The target is glycerol dehydrogenase from Clostridium sp.

Target sequence: MAGTSRPCSGSEHMISHSIDYILGGRAPHGIQVALGTIISLMLYKEDYSVIIDIYKRLEISLPKLTREEFLRVMDYAPETRKGRYTIFDTIDDKKVYEDIYEELSHMGIF

Starting minibinder sequence: PRRSFRRKFFSKLQIFLLFDFLFNFGEYLRESNGSTDDDLEKFIERADRFAENDDDFDDDEIEEINDMFWDFIDELLD

This is the structural model for those sequences.
């Protein structure tokens, strides 16, 4: 999928590519994938709290997106890998993206 | 201490996402610095191995993968 990525790319890469397309890039790919990984865990309804702590300890500075930027990125992300079934195909109500943004803002990430 | 986190058990999906992140973060560090230390190279190599071996892990293997992940994190935070 990505030219230099290892064989399995998922929603976290789709989010990074969407940041590139929609916003012109806001951080190096690895840092954008770090952000995409948290968002993906939230989409899969998996525990992300330990990962936040790891990022803090590693001093990873995630790019801050405004609400409008985030929503545009998430709307576009499925288009980065058309034709493949992904977590995005399970999303019926895009209110979930707003909920994710609010939680990330509450945690100080946005 | 090298193991500053209380080790949490991650499912296969969580581990896969975490190793994919760690692989890409490791590549970012390598590209930014122009060279790598041994810990970063070990990190990248381990992430590659997990990406290549998806789908066949039984419960014992998932437990081993969790241990390897936390050993990686302990080394990074050392």
């Amino acid at each position: 999928m990505a030219g230099t990525s290892r064989p399995c790319s998922g929603s976290e890469h789709m989010i990074s590519h969407s940041i590139d397309y929609i916003l012109g890039g806001r951080a190096p790919h690895g840092i954008q994938v770090a952000l995409g990984t948290i968002i993906s865990l939230m989409l899969y309804k998996e525990d992300y709290s330990v990962i936040i702590d790891i990022y803090k300890r590693l001093e990873i500075s995630l790019p801050k997106l405004t609400r409008e930027e985030f929503l545009r990125v998430m709307d576009y992300a499925p288009e980065t890998r058309k034709g493949r079934y992904t977590i995005f195909d399970t999303i019926d109500d895009k209110k979930v993206y707003e909920d994710i943004y609010e939680e990330l803002s509450h945690m100080g990430i946005f | 201490p090298r193991r500053s986190f209380r080790r949490k058990f991650f499912s296969k999906l969580q581990i896969f996402l975490l190793f994919d992140f760690l692989f890409n973060f490791g590549e970012y560090l390598r590209e930014s610095n122009g060279s790598t230390d041994d810990d970063l190279e070990k990190f990248i190599e381990r992430a590659d191995r997990f990406a290549e071996n998806d789908d066949d892990f039984d419960d014992d293997e998932i437990e081993e993968i969790n241990d390897m992940f936390w050993d990686f994190i302990d080394e990074l935070l050392d």

All structures and binding effects described here are inferred by computation rather than measured.

Q14Y is predicted to underperform the starting design, our first baseline. Binder Q14, on helix 1, lies against target E46 and hydrogen-bonds to the backbone of target D47. With tyrosine the binder cannot be placed confidently, which suggests that a bulky ring is a poor substitute for the slender amide.

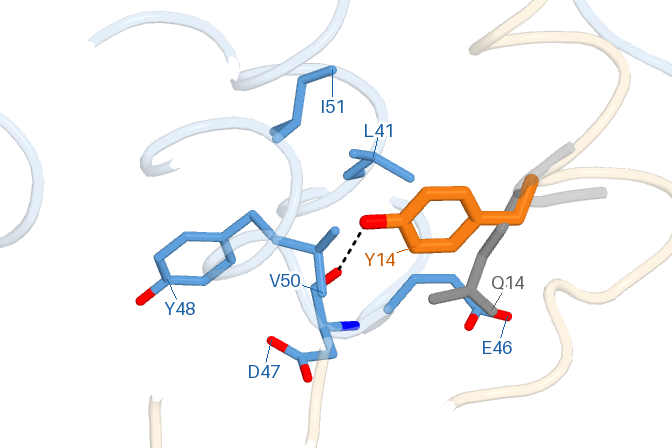
Q14Y near target L41, E46 and D47, with the old side chain gray, the new one orange and target residues blue. These views use one predicted model apiece and draw its polar contacts as dashes; some don't hold up in repeat predictions, and the text doesn't count them.

Should K8Y be made, recognition of the target is expected to stay about the same. Either side chain rests on target V50 from the binder's N-terminal loop. Elsewhere, binder F10 and N24 gain contacts while F23 and D48 let go of target R6, with no clear net benefit, so K8 stays.

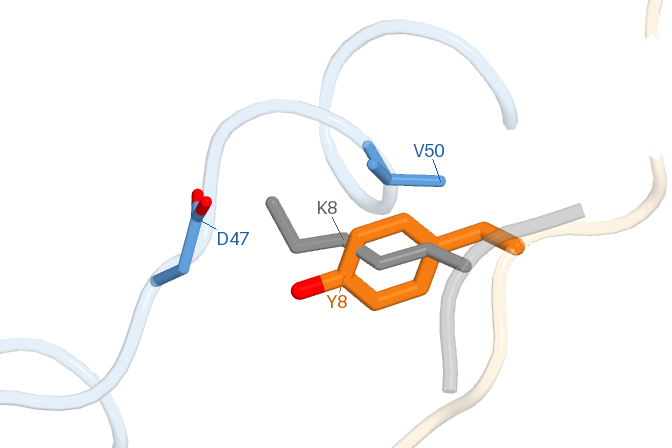
K8Y beside target D47 and V50.

Of the baseline and the L17G variant, the better predicted binder is the baseline. Binder L17 reaches from helix 1 to target S40, L41 and Y44, and without it no reliable pose emerges. Glycine has no side chain to fill that space and may also loosen the helix.

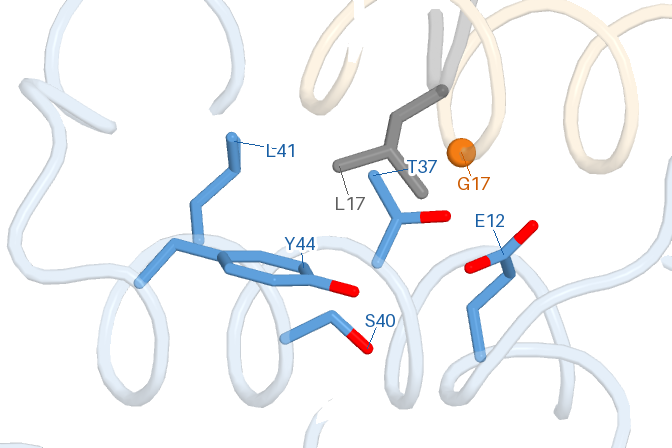
L17G among target S40, L41 and Y44.

For L18F, computed binding is essentially unchanged. The helix 1 leucine touches target I51, and phenylalanine extends to I54 as well. Binder F5 loses its own contact with target I54, among other shifts, so the ring may simply redistribute the packing. L18 is retained.

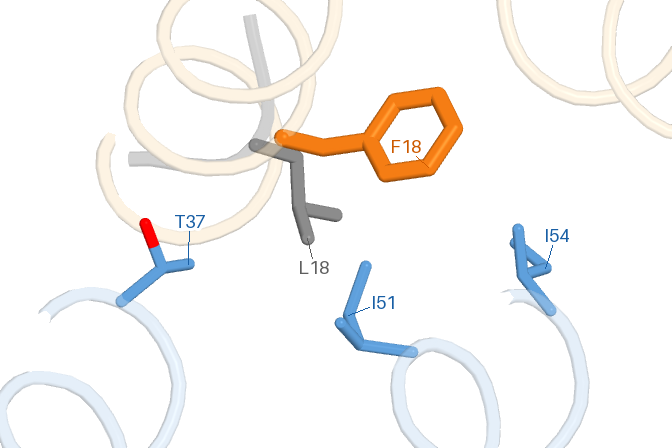
L18F with target T37, I51 and I54.

The modelled effect of D20S is improved engagement of the target. Binder D20, on helix 1, hydrogen-bonds to target H13 but puts its negative charge close to target E12. Serine keeps the first bond and adds one to E12, probably turning a repulsion into an attraction. Although binder F23 and D48 lose contact with target R6, this variant becomes the baseline.

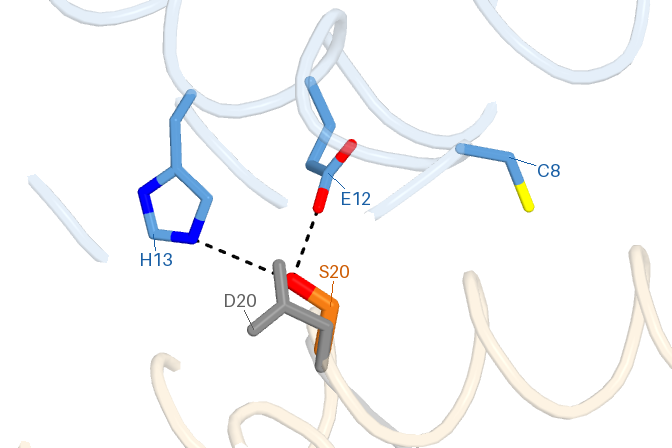
D20S beside target C8, E12 and H13.

F50I is predicted to outperform that baseline and is carried forward. Neither residue at this helix 2 position touches the target consistently, so the contacts do not explain the gain. An effect on the binder's own packing is possible.

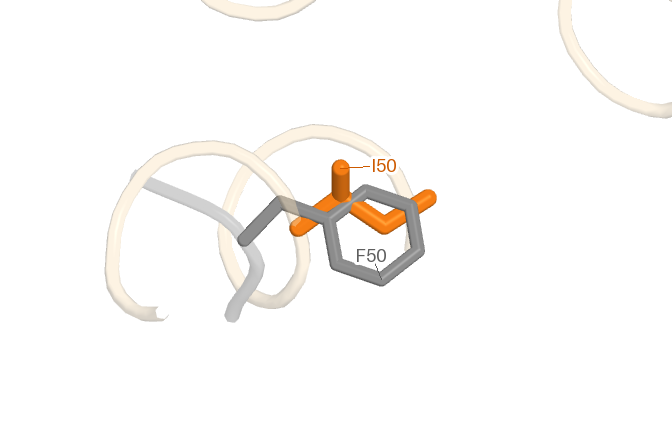
F50I, with no target residue near enough to draw.

With S11Y/L18M/W70L, recognition is expected to deteriorate sharply. In the baseline, binder S11 grazes target E46, L18 meets target I51, and W70 on helix 3 covers target V50 and I54. The variant has no trustworthy docked arrangement. Losing the broad tryptophan ring is a plausible cause, but the three changes cannot be separated.

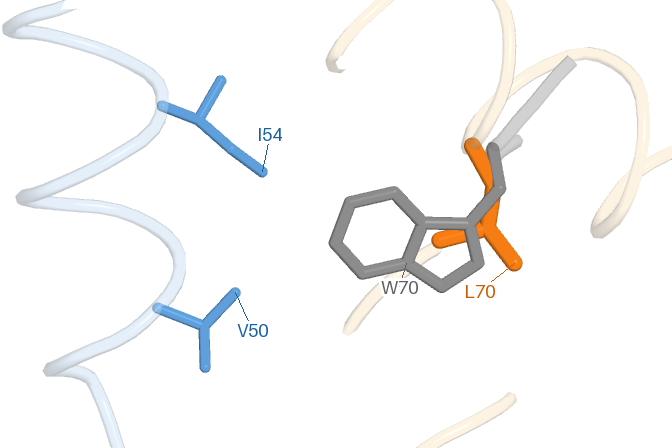
W70L near target V50 and I54, with the variant laid onto the earlier design's pose.

Between the baseline and S4T/L13T/F25Y, the predictions favor the variant, and all three changes are kept. Binder T4 only brushes target R57, as serine did, and T13 preserves leucine's contacts with target Y44 and E46. Y25 holds on to target I31 and I60 and adds L58, extending helix 1's cover of this hydrophobic patch. Binder S11 also gains a hydrogen bond to target E46 and L17 reaches target E12, while N24 loses a bond to target H13. No single change can be given the credit.

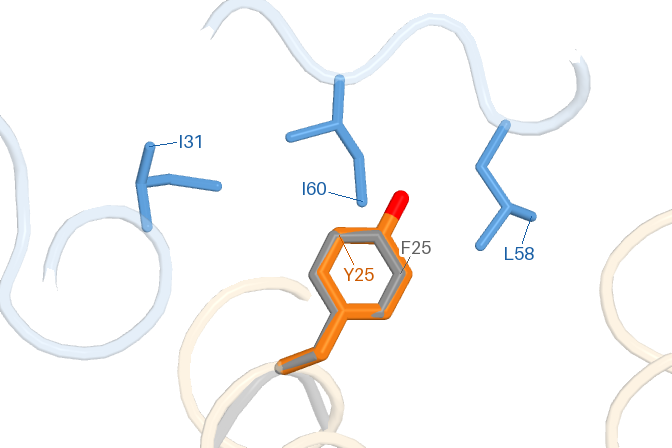
F25Y against target I31, L58 and I60.

For L76D, computed binding is much weaker than the baseline's. Binder L76 on helix 3 leans on target L58, whereas aspartate makes no lasting contact. Binder F21 picks up target L58, but W70 comes off target I54. A carboxylate is probably ill suited to this nonpolar surface.

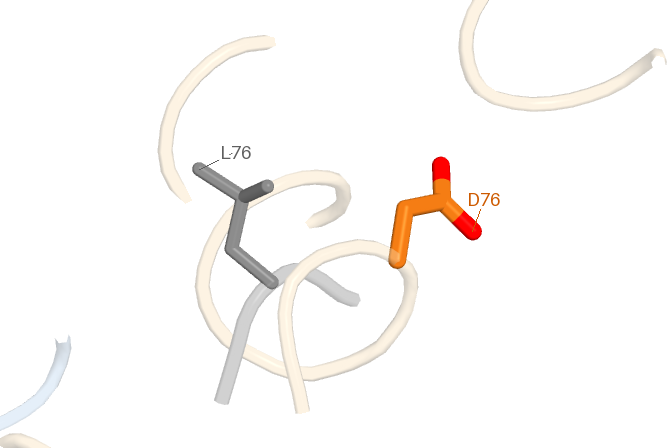
L76D, with the old binder laid onto the new pose and no target residue close enough to draw.

The modelled effect of Q14K is reduced engagement. Lysine reproduces glutamine's contacts with target L41 and E46, and even the bond to the D47 backbone, so that bond alone seems insufficient. The cost may lie along helix 1, where, despite some new contacts, binder T13, L17 and S20 lose packing against target E46, Y44 and E12, respectively.

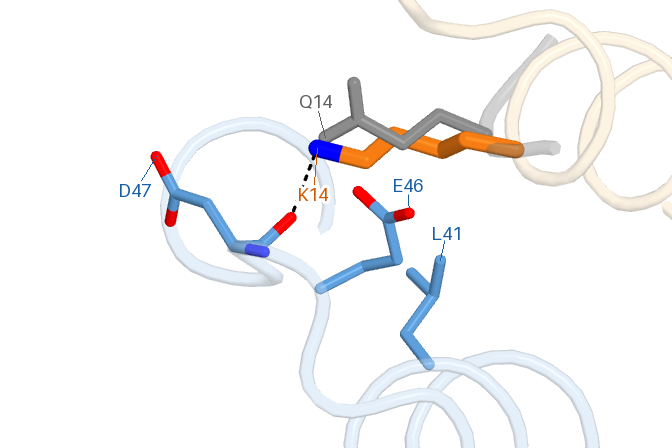
Q14K with target L41, E46 and D47.

E52D is predicted to roughly match the baseline and is not adopted. In this background neither acid holds the target steadily from helix 2, which may be why shortening it matters little. A new contact between binder F21 and target L58 brings no evident advantage.

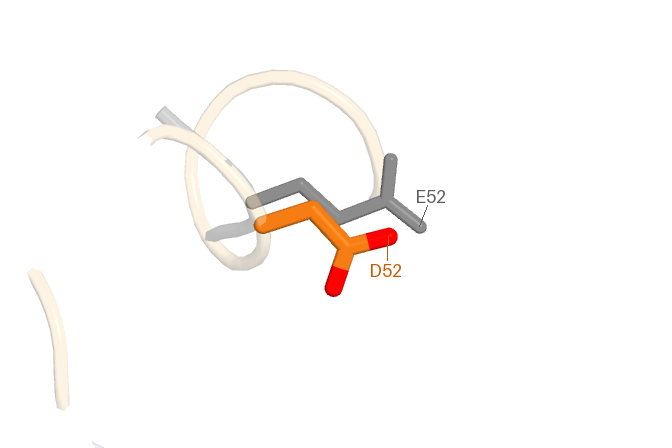
E52D, with no target residue within drawing range.

Should Y25R/I73Y/L77R be made, recognition is expected to fall steeply. Binder Y25 normally covers target I31, L58 and I60, while I73 meets target I54 and L77 lies along target R57 and L58. No convincing pose is found for the variant. Two new positive charges on largely hydrophobic surfaces, one beside target R57, could be responsible, as could crowding by the tyrosine.

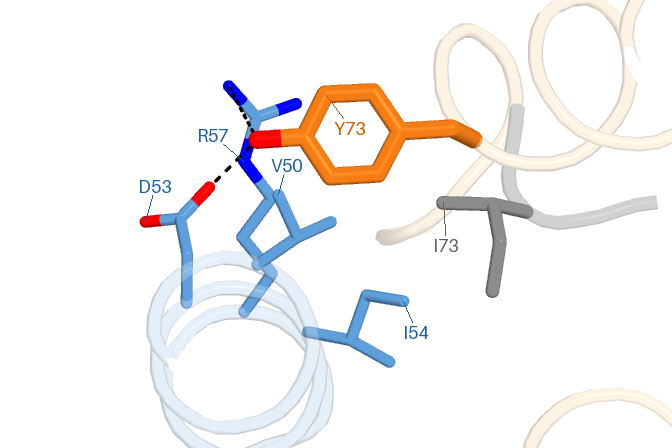
I73Y near target V50, D53, I54 and R57.

Of the baseline and Q14F, the baseline is by far the better predicted binder. Phenylalanine only skims target E46, giving up the contact with L41 and the bond to the D47 backbone, which its side chain cannot make. Binder T13 and F21 also slip off target E46 and I51, suggesting that the disturbance spreads along the helix.

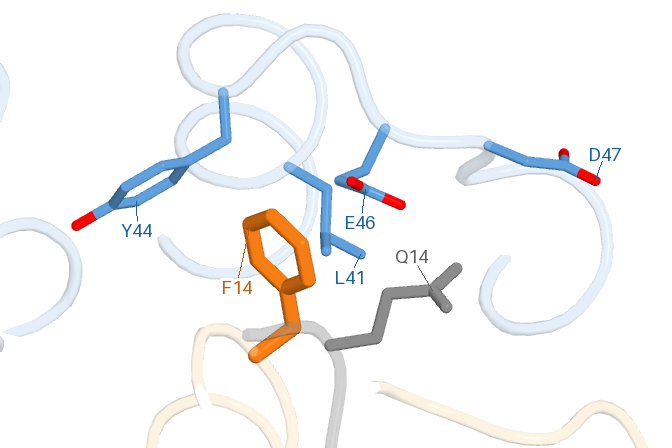
Q14F with target L41, Y44, E46 and D47.

For I73V, computed binding is about level with the baseline. The shorter valine scarcely reaches target I54, which isoleucine contacts properly, and binder N24 gains a hydrogen bond to target H13. A small trim seems tolerable here, but I73 stays.

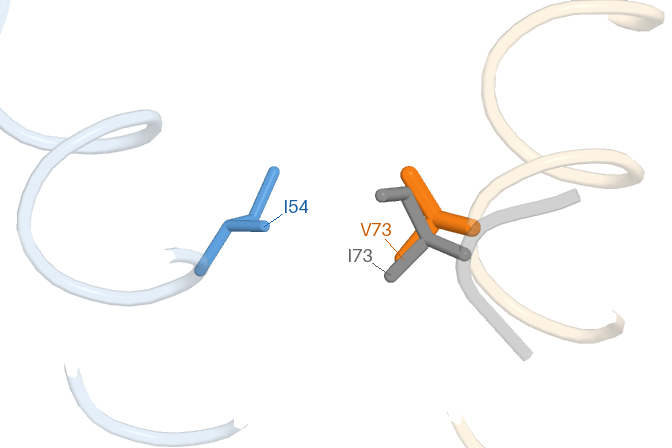
I73V beside target I54.

The modelled effect of Q14R is greatly reduced engagement. Arginine forms a salt bridge with target E46 and touches Y44, but abandons L41 and the D47 backbone. Binder S11 and T13 both lose target E46, and F21 loses target I51. The new charge pair apparently cannot repay the loss of the arrangement around glutamine.

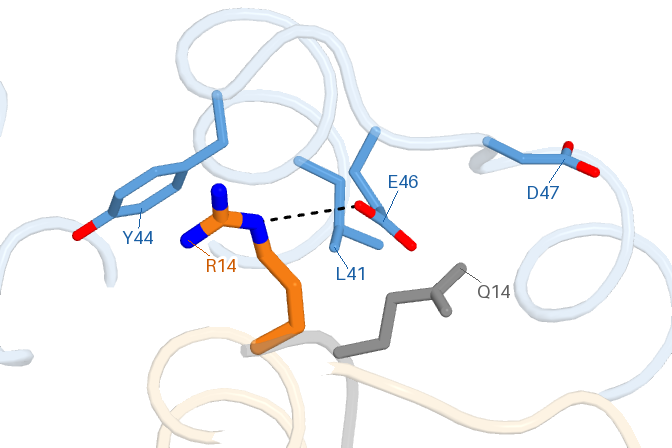
Q14R among target L41, Y44, E46 and D47.

F5W is predicted to perform much like the baseline. In the binder's N-terminal loop, tryptophan keeps phenylalanine's contacts with target I54 and R57 but drops D53. The larger ring appears to add nothing, and F5 remains.

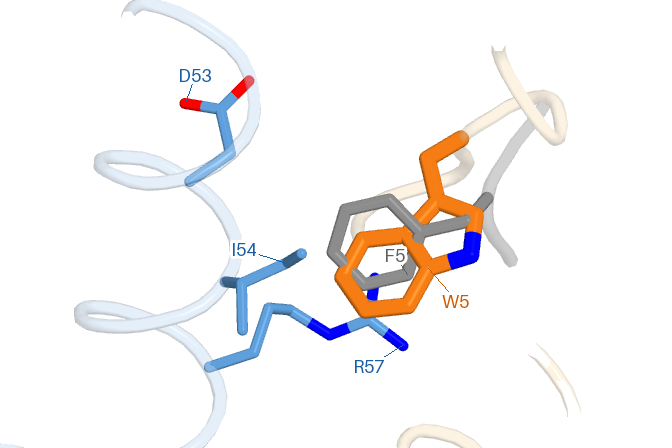
F5W against target D53, I54 and R57.

With N24S/E52D/F72I, recognition is expected to continue largely unaltered. Binder S24 still touches target V33 but lacks asparagine's hydrogen bond to target H29, while positions 52 and 72 have no persistent target contact before or after. That bond may be dispensable, unless the other changes compensate. The baseline stands.

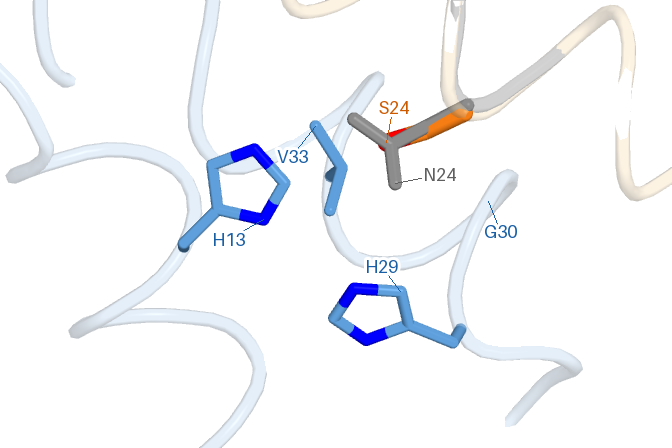
N24S near target H13, H29, G30 and V33.

Between the baseline and F10I/T13Y/D54H, the stronger computed binder is the baseline. Binder I10 still meets target V50, and position 54 remains at the fringe of target S9. Y13 keeps target E46 but trades Y44 for R6, while binder K8 and F16 gain contacts. Nothing here clearly explains the loss or ties it to one change.

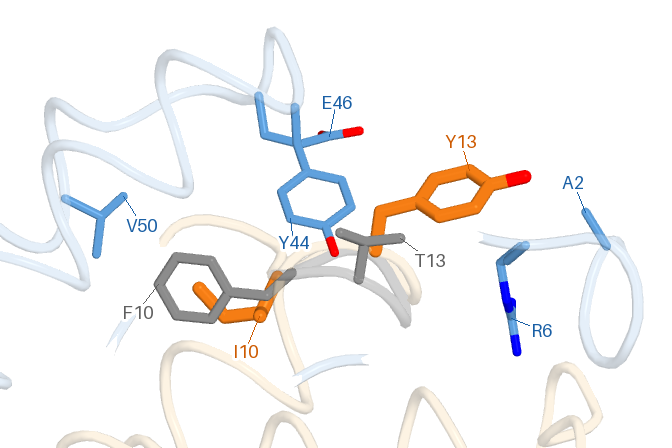
T13Y and F10I with target R6, Y44, E46 and V50.

For L17Y, predicted binding is far weaker than the baseline's. Tyrosine retains leucine's contacts with target E12, S40, L41 and Y44 and adds a hydrogen bond to target S11. However, binder S20 loses its bond to target H13, which now pairs with binder N24. Since glycine also fares poorly, this site probably suits a medium-sized hydrophobic side chain.

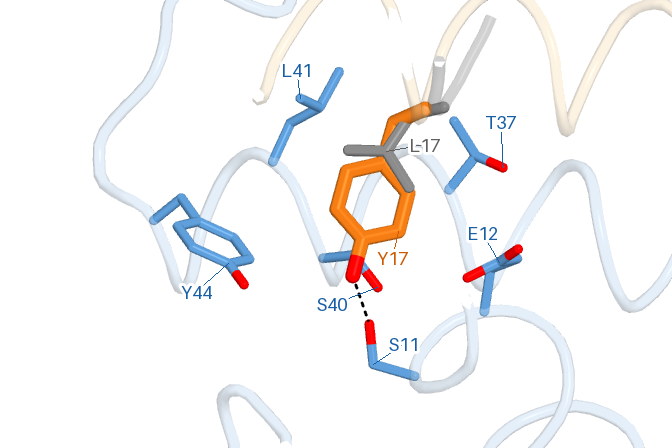
L17Y among target S11, E12, S40, L41 and Y44.

The best design overall carries S4T/L13T/D20S/F25Y/F50I. It is predicted to bind far better than the starting design, with a confidently modelled interface.

Final sequence: PRRTFRRKFFSKTQIFLLFSFLFNYGEYLRESNGSTDDDLEKFIERADRIAENDDDFDDDEIEEINDMFWDFIDELLD

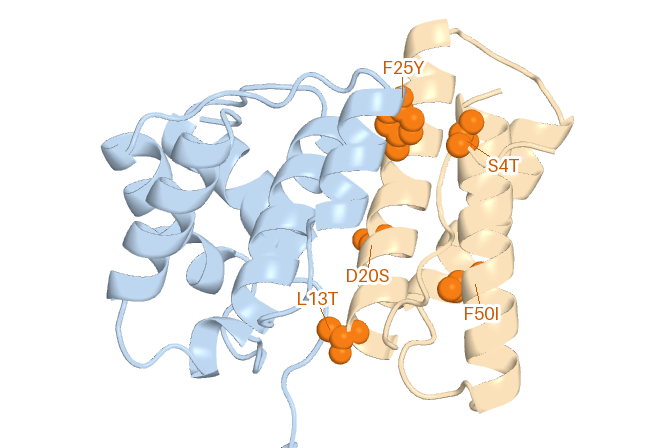
The whole final complex, with the target pale blue, the binder pale orange and the side chains changed by S4T/L13T/D20S/F25Y/F50I as orange spheres.

For this target, the predictions favor a broad hydrophobic face with a few well-placed neutral polar groups. On binder helix 1, L17 fits against target L41 and Y44, L18 meets target I51, and the rings of F21, Y25 and Y28 cover a surface that includes target I31, A34, Y55 and I60. Binder F69, W70, I73, L76 and L77 on helix 3, helped by F5 and F10 in the loop, follow the target's ridge of V50, I54 and L58.

Among the binder's polar positions, glutamine at 14, bonded to the target D47 backbone, is favored over every aromatic or basic replacement tried. At 20, a small uncharged hydrogen-bonding residue suits target E12 and H13 better than aspartate. Isoleucine is preferred to phenylalanine at 50, although it has no steady contact with the target.

Conservative changes at binder positions 5, 18 and 73 look neutral. The predictions argue against glycine or tyrosine at 17, an acid at 76 and, less certainly, new charges elsewhere on the hydrophobic face. They also warn against chasing an extra hydrogen bond or salt bridge that displaces the contacts around it.